Engineer: The target is a beta-glucanase from Gammaproteobacteria, possibly just one domain of it.

Target sequence: MNKILTFFATALLAIGCSSTLSPQAPATQAPAVLDYGDHTSQTLTTNAWKALIAGNYEHAIKYTEKCAELYEDRARAMQASLKAKAHIDKVHDYWALNDVGTSYFIKGEALTKLGKKNEAVAAYKVVRDELFYAQAWDPKGWFWSPADAAYPKINALSGDF

Starting minibinder: QEGSPRTRARRYYREFKRLLKEMQEYAEANADDDDDFDPEKAIAMYYENRDVYRKYKAAKAEI

Predicted structure:
Amino acid sequence: MNKILTFFATALLAIGCSSTLSPQAPATQAPAVLDYGDHTSQTLTTNAWKALIAGNYEHAIKYTEKCAELYEDRARAMQASLKAKAHIDKVHDYWALNDVGTSYFIKGEALTKLGKKNEAVAAYKVVRDELFYAQAWDPKGWFWSPADAAYPKINALSGDF
Amino acid sequence: QEGSPRTRARRYYREFKRLLKEMQEYAEANADDDDDFDPEKAIAMYYENRDVYRKYKAAKAEI
Repeated sequence: MNKILTFFATALLAIGCSSTLSPQAPATQAPAVLDYGDHTSQTLTTNAWKALIAGNYEHAIKYTEKCAELYEDRARAMQASLKAKAHIDKVHDYWALNDVGTSYFIKGEALTKLGKKNEAVAAYKVVRDELFYAQAWDPKGWFWSPADAAYPKINALSGDF
Repeated sequence: QEGSPRTRARRYYREFKRLLKEMQEYAEANADDDDDFDPEKAIAMYYENRDVYRKYKAAKAEI
């Protein structure tokens, strides 16, 4: 409960004793118990996209964070092995780089929707600056660069052009 | 299961390339923001392509 309600402790609302009405906080701060499925980067990234599209931004973030927790070290090794974006005939050799880079972009999108501007910029900067050879799939089937897409997102959020 | 590793690797690589082409054709058919575009189908096509690629790599490693 305390770690869960560290959310609860973040309710540092300095509640006066007469304000015992604070039961309002729980529903919006209840921890999400997500099903991470088979814990593959495919499942986590797919579920992150679906959550983002459905407007479930907190769930999208949780899926992206799990993907990074499990796969970021591999993604960084794959990034370090490249001198340019992989040729399309080899794109799936870099599956961890691609899925983790995509996950950081999704996290930036979700944090933006939640109004958490500084955190969104931080997420976009990981893919822009550290995982910049990642190639994401589009629902329409084309590969694109999350790093390239992150530039205008960061500029818009930071106000620095 | 379907022959020698070299034969399976060759078959899987051809299927990988076929699926890449199919993905591009699906995206091109829907480039005009066609209401017939199905994102679940696009997701499934992408990961089927990656799964076949992984089977190719596994078979190739047995050679």

Analyst: All the structures and binding effects we discuss are predicted by computation, not measured.

Engineer: How does E40L, in the binder's second helix, compare with the starting design?

Analyst: It is favored by the calculation. The glutamate only grazes target K50, whereas leucine rests against it, and binder Y47 gains contact with target D99. Lysine has a long hydrocarbon stem beneath its charge, which plausibly suits a nonpolar neighbor. This mutant becomes the best design so far.

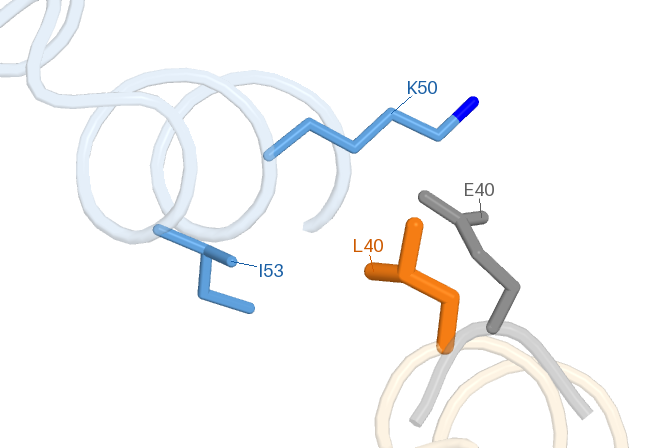
E40L beside target K50 and I53, with the old binder laid onto the new pose, the old side chain gray, the new one orange and target residues blue. In every panel, a dashed line is a polar contact in that particular model; the text follows the consensus of the predictions, so the two can differ.

Engineer: With L40 kept, what does F16I do in the first helix?

Analyst: The calculation disfavors it. Phenylalanine lies against target D89 and H92, but isoleucine makes no lasting contact with the target. The shorter, branched side chain probably cannot reach as far as the ring, so being hydrophobic is not enough here. F16 stays.

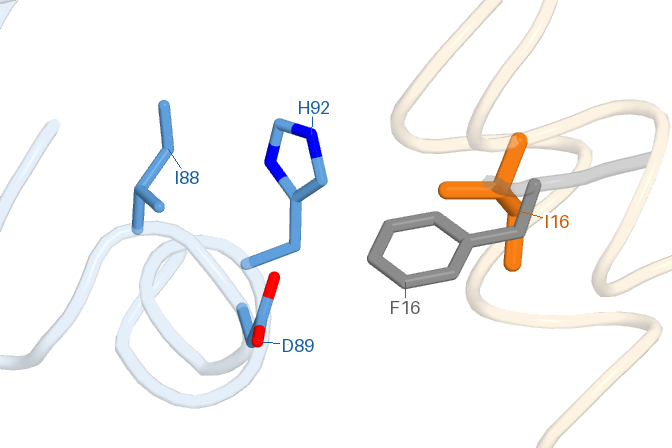
F16I with target I88, D89 and H92.

Engineer: What about D35S, in the loop between the helices?

Analyst: The calculation is indifferent to it. Neither aspartate nor serine holds a steady contact with the target. A hydrogen bond appears between the backbone of binder A31 and target K3, without any clear benefit, and the edit is not adopted.

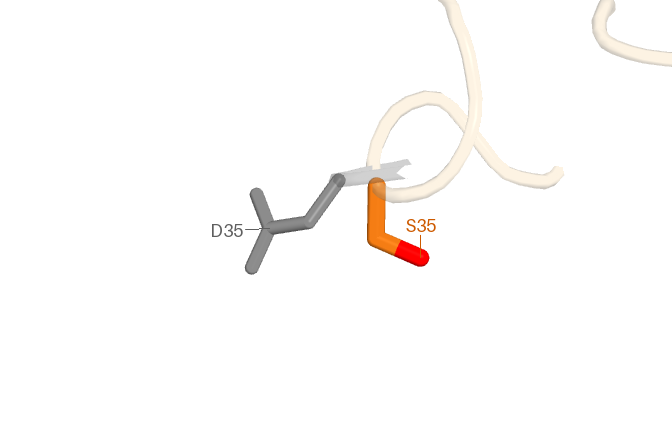
D35S, with no target residue near enough to be drawn.

Engineer: And D33S, in the same loop?

Analyst: It is neither favored nor disfavored. Aspartate forms a salt bridge with target K140, and serine gives that up without finding another partner. Charge pairs on flexible loops often contribute little because water competes for them, which may apply here. The best design so far is unchanged.

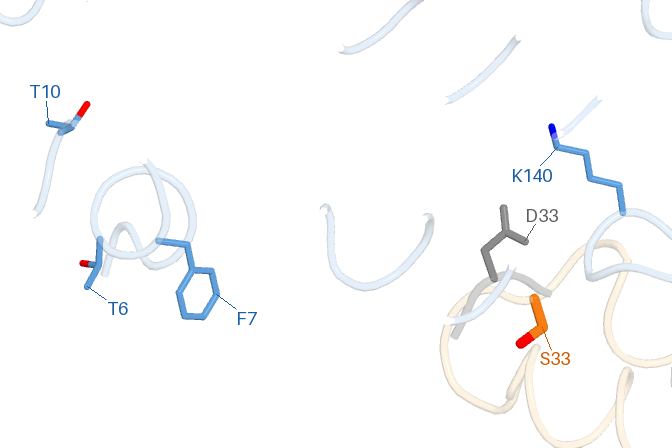
D33S with target T6, F7, T10 and K140.

Engineer: Suppose D35S is combined with D38F and P39I, near the start of the second helix.

Analyst: Together they are favored by the calculation. Binder position 35 still has no steady partner. F38 lies against target P139 and K140, where aspartate made no lasting contact. I39 touches target P139, while the old proline touched both that residue and target I53. The backbone of binder D33 also gains a hydrogen bond to target K140, and binder F37 leaves target P139.

More nonpolar surface against this target loop may be what helps, but this mutant alone cannot assign the credit. All three edits enter the best design so far.

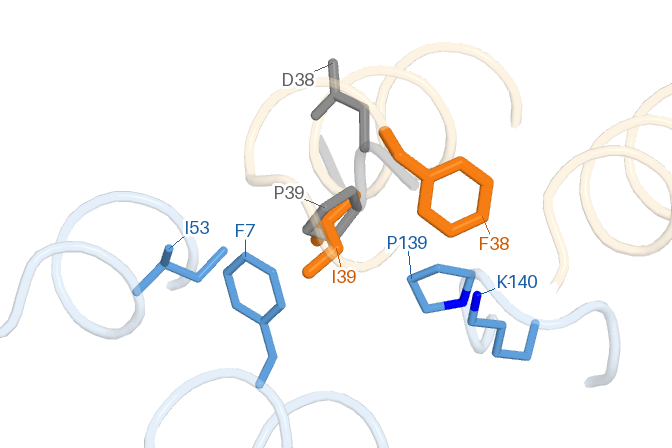
P39I and D38F with target F7, I53, P139 and K140.

Engineer: How does A31Y fare in the binder's loop?

Analyst: It comes out about level with the best design so far. Either residue hydrogen bonds to target K140 through its backbone, an interaction that needs no particular side chain. The large ring finds no additional partner, and alanine is retained.

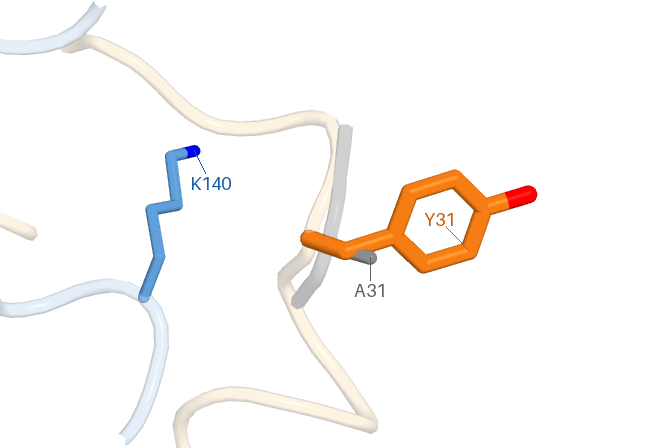
A31Y with target K140.

Engineer: What happens with Y46F, in the second helix?

Analyst: That mutant is strongly disfavored by the calculation. Both rings sit against target H92, W137 and F143, and the only contact lost is between binder F38 and target K140. The contacts do not explain so large a drop. Since the edit removes only a hydroxyl, that group seems to matter, though no hydrogen bond is predicted for it. We keep Y46.

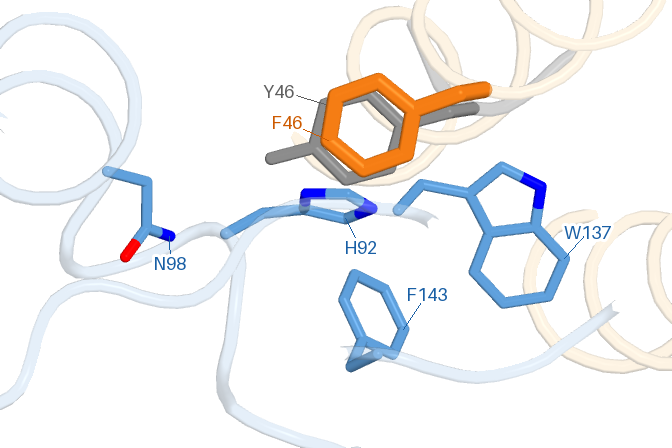
Y46F with target H92, N98, W137 and F143.

Engineer: What if I39P restores the original proline, with S35 and F38 still in place?

Analyst: The reversal is disfavored. Proline still touches target P139, but binder A27, A31 and F38 all lose their contacts with target K140. Binder L20, M23 and Q24 now meet target W142, which apparently does not compensate. Proline restricts the backbone and lacks an amide hydrogen, so it may alter how the helix and the preceding loop sit. This suggests isoleucine contributed to the earlier combined gain, and it stays.

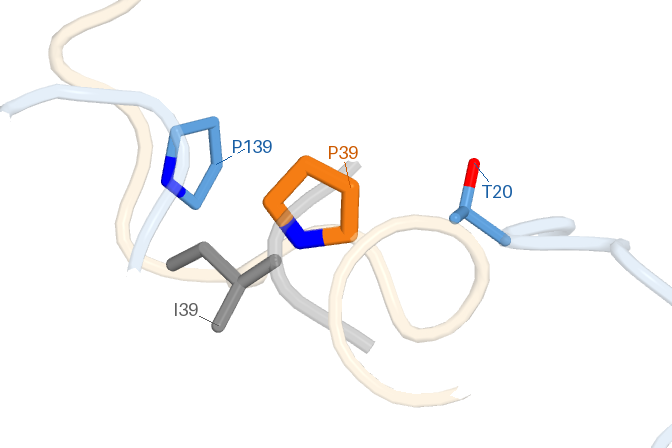
I39P with target T20 and P139, the old binder laid onto the new pose.

Engineer: Further along the second helix, what is the outcome of Y53I?

Analyst: The calculation disfavors it heavily. Binder Y53 rests on target H92 and D93 and hydrogen bonds to that aspartate. With isoleucine, the binder cannot be placed reliably on the target, so there are no new contacts to interpret. Losing both a flat ring and a hydrogen bond donor is the likely cause, and tyrosine remains.

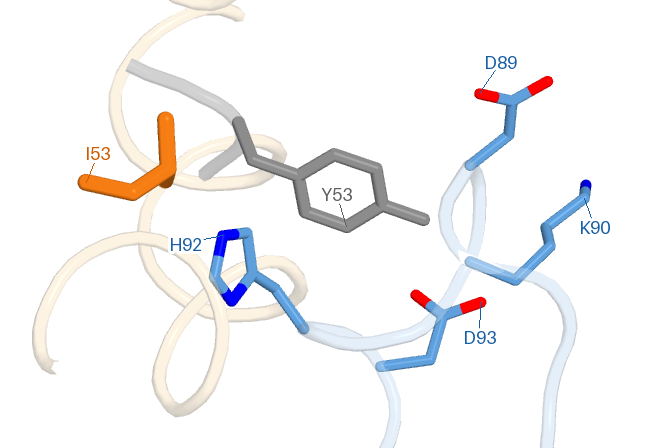
Y53I with target D89, K90, H92 and D93, the mutant laid onto the earlier design's pose.

Engineer: How about F38M?

Analyst: The calculation shows no real preference. Phenylalanine covers target P139 and K140, while methionine just brushes P139. The backbone hydrogen bond from binder D33 to target K140 disappears, and binder K17 packs against target D89. The ring therefore seems dispensable, at least when another nonpolar side chain replaces it. With nothing gained, F38 is kept.

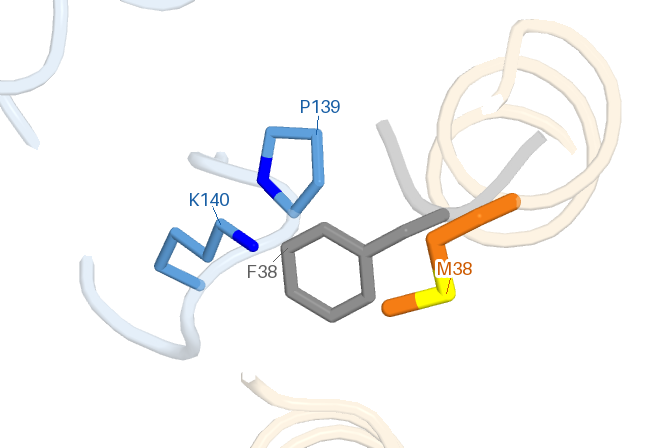
F38M with target P139 and K140.

Engineer: What does Y47V do, in the middle of the second helix?

Analyst: It is sharply disfavored by the calculation. Tyrosine reaches target Q42 and D99 and hydrogen bonds to D99, whereas valine scarcely meets Q42. The binder shifts, and its I39, L40 and I43 lose contact with target P139, K50 and W49, respectively. Binder R50 picks up target Q42 and binder K17 packs against target D89, but neither rescues it. The long, polar-tipped ring probably helps hold the helix in position, so Y47 stays.

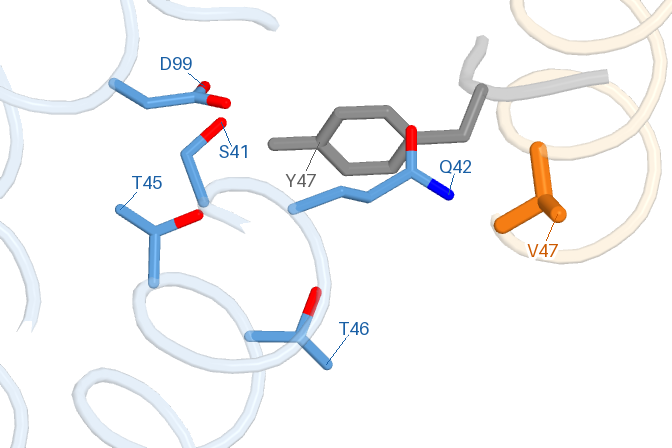
Y47V with target S41, Q42, T45, T46 and D99.

Engineer: And A42S, on that same helix?

Analyst: The calculation favors this one. Alanine and serine both sit against target P139, so the contacts offer no clear reason. Serine stays small while adding a hydroxyl, which might suit the nearby target W137, but that is conjecture. S42 joins the best design so far.

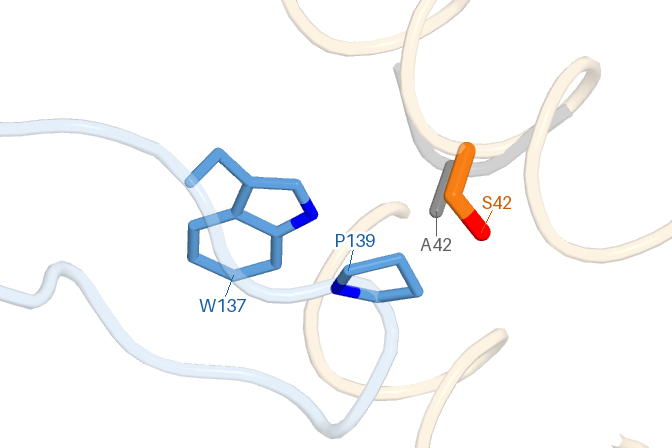
A42S with target W137 and P139.

Engineer: Back in the first helix, how does F16Y compare?

Analyst: It is essentially a tie. Tyrosine keeps the contact with target H92 but not with D89. Binder Q24 gains target W137, while binder L20 loses target F143. Taken with the isoleucine mutant, this suggests that an aromatic ring reaching the histidine is what counts. F16 is left in place.

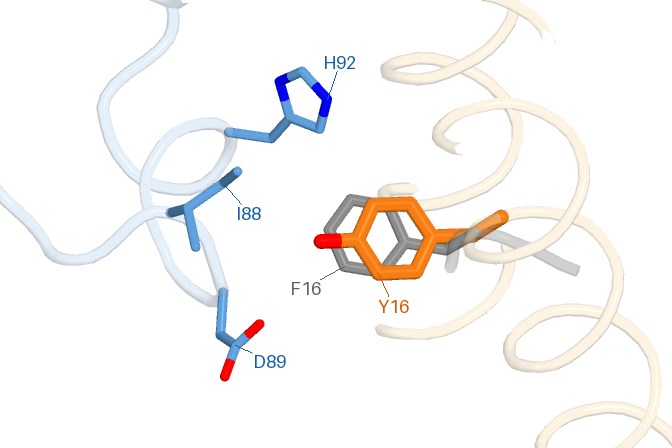
F16Y with target I88, D89 and H92.

Engineer: What comes of R50S, in the second helix?

Analyst: It is disfavored by a wide margin. Binder R50 lies along target H92 and W95 and forms a salt bridge with target D99. The serine mutant has no dependable predicted placement. Arginine offers length, a flat group suited to aromatic neighbors and a positive charge. Serine removes them all at once, so we cannot say which matters most. R50 is retained.

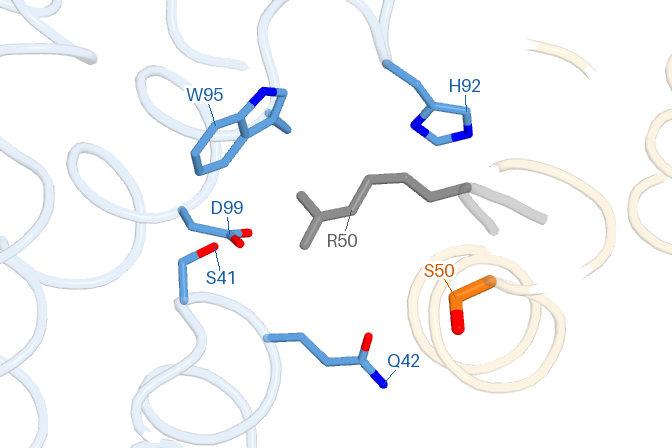
R50S with target S41, Q42, H92, W95 and D99, the mutant laid onto the earlier design's pose.

Engineer: What about D36N, Y46F and N49L together, all in the second helix?

Analyst: The calculation strongly disfavors the combination. Binder position 36 still touches target I53, and F46 keeps the tyrosine's neighbors. Binder N49, however, hydrogen bonds to target H92, which leucine cannot do and only skims. Binder F16 loses target D89 and H92, and binder K17 loses its salt bridge to D89. New contacts appear from binder I43 to target T46 and from binder R54 to target W95.

Y46F was already very costly alone, so we cannot tell what the other edits add. None is carried forward.

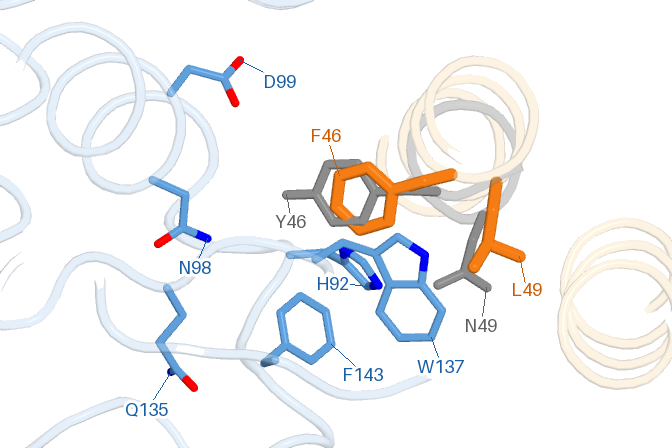
Y46F and N49L with target H92, N98, D99, Q135, W137 and F143.

Engineer: How does the loop edit D32K turn out?

Analyst: It is disfavored by the calculation. Both side chains make only glancing contact with target K140. Binder Y47 no longer packs against target D99, although binder M23 gains target F143, binder Q24 meets target W137, and binder S42 hydrogen bonds to that tryptophan. Repulsion between the lysines could contribute, but such a faint contact leaves the cause uncertain. D32 stays.

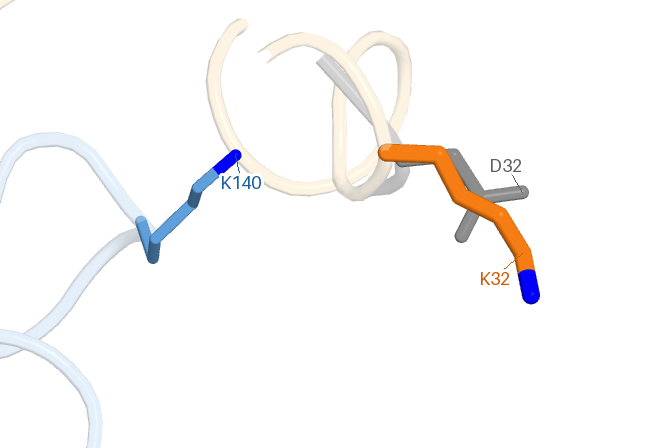
D32K with target K140.

Engineer: Which design comes out best overall?

Analyst: The one carrying D35S, D38F, P39I, E40L and A42S. The calculation favors it greatly over the start, and its interface is predicted with confidence.

Final sequence: QEGSPRTRARRYYREFKRLLKEMQEYAEANADDDSDFFILKSIAMYYENRDVYRKYKAAKAEI

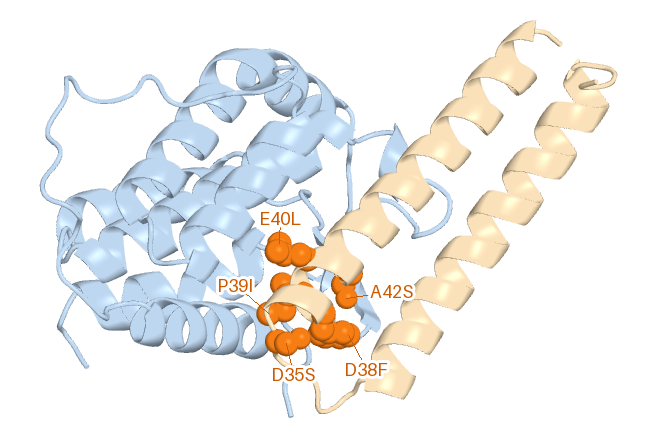
The whole final complex, with the target pale blue, the binder pale orange and side chains that differ from the start as orange spheres.

Engineer: So what does this target want from a binder?

Analyst: The predictions favor a core of large side chains with polar ends around target H92. That means binder Y46 against target H92, W137 and F143, binder Y47 and R50 engaging target D99, and binder Y53 hydrogen bonding to target D93. Binder position 16 does best with an aromatic ring, either phenylalanine or tyrosine.

Beside that core, they favor leucine at binder position 40 against target K50, and isoleucine at 39 and serine at 42 against target P139. Binder position 38 accepts phenylalanine or methionine, and loop positions 31, 33 and 35 tolerate the edits tried. They argue against shrinking the core side chains, removing the hydroxyl of binder Y46, or placing proline at binder position 39 or lysine at 32.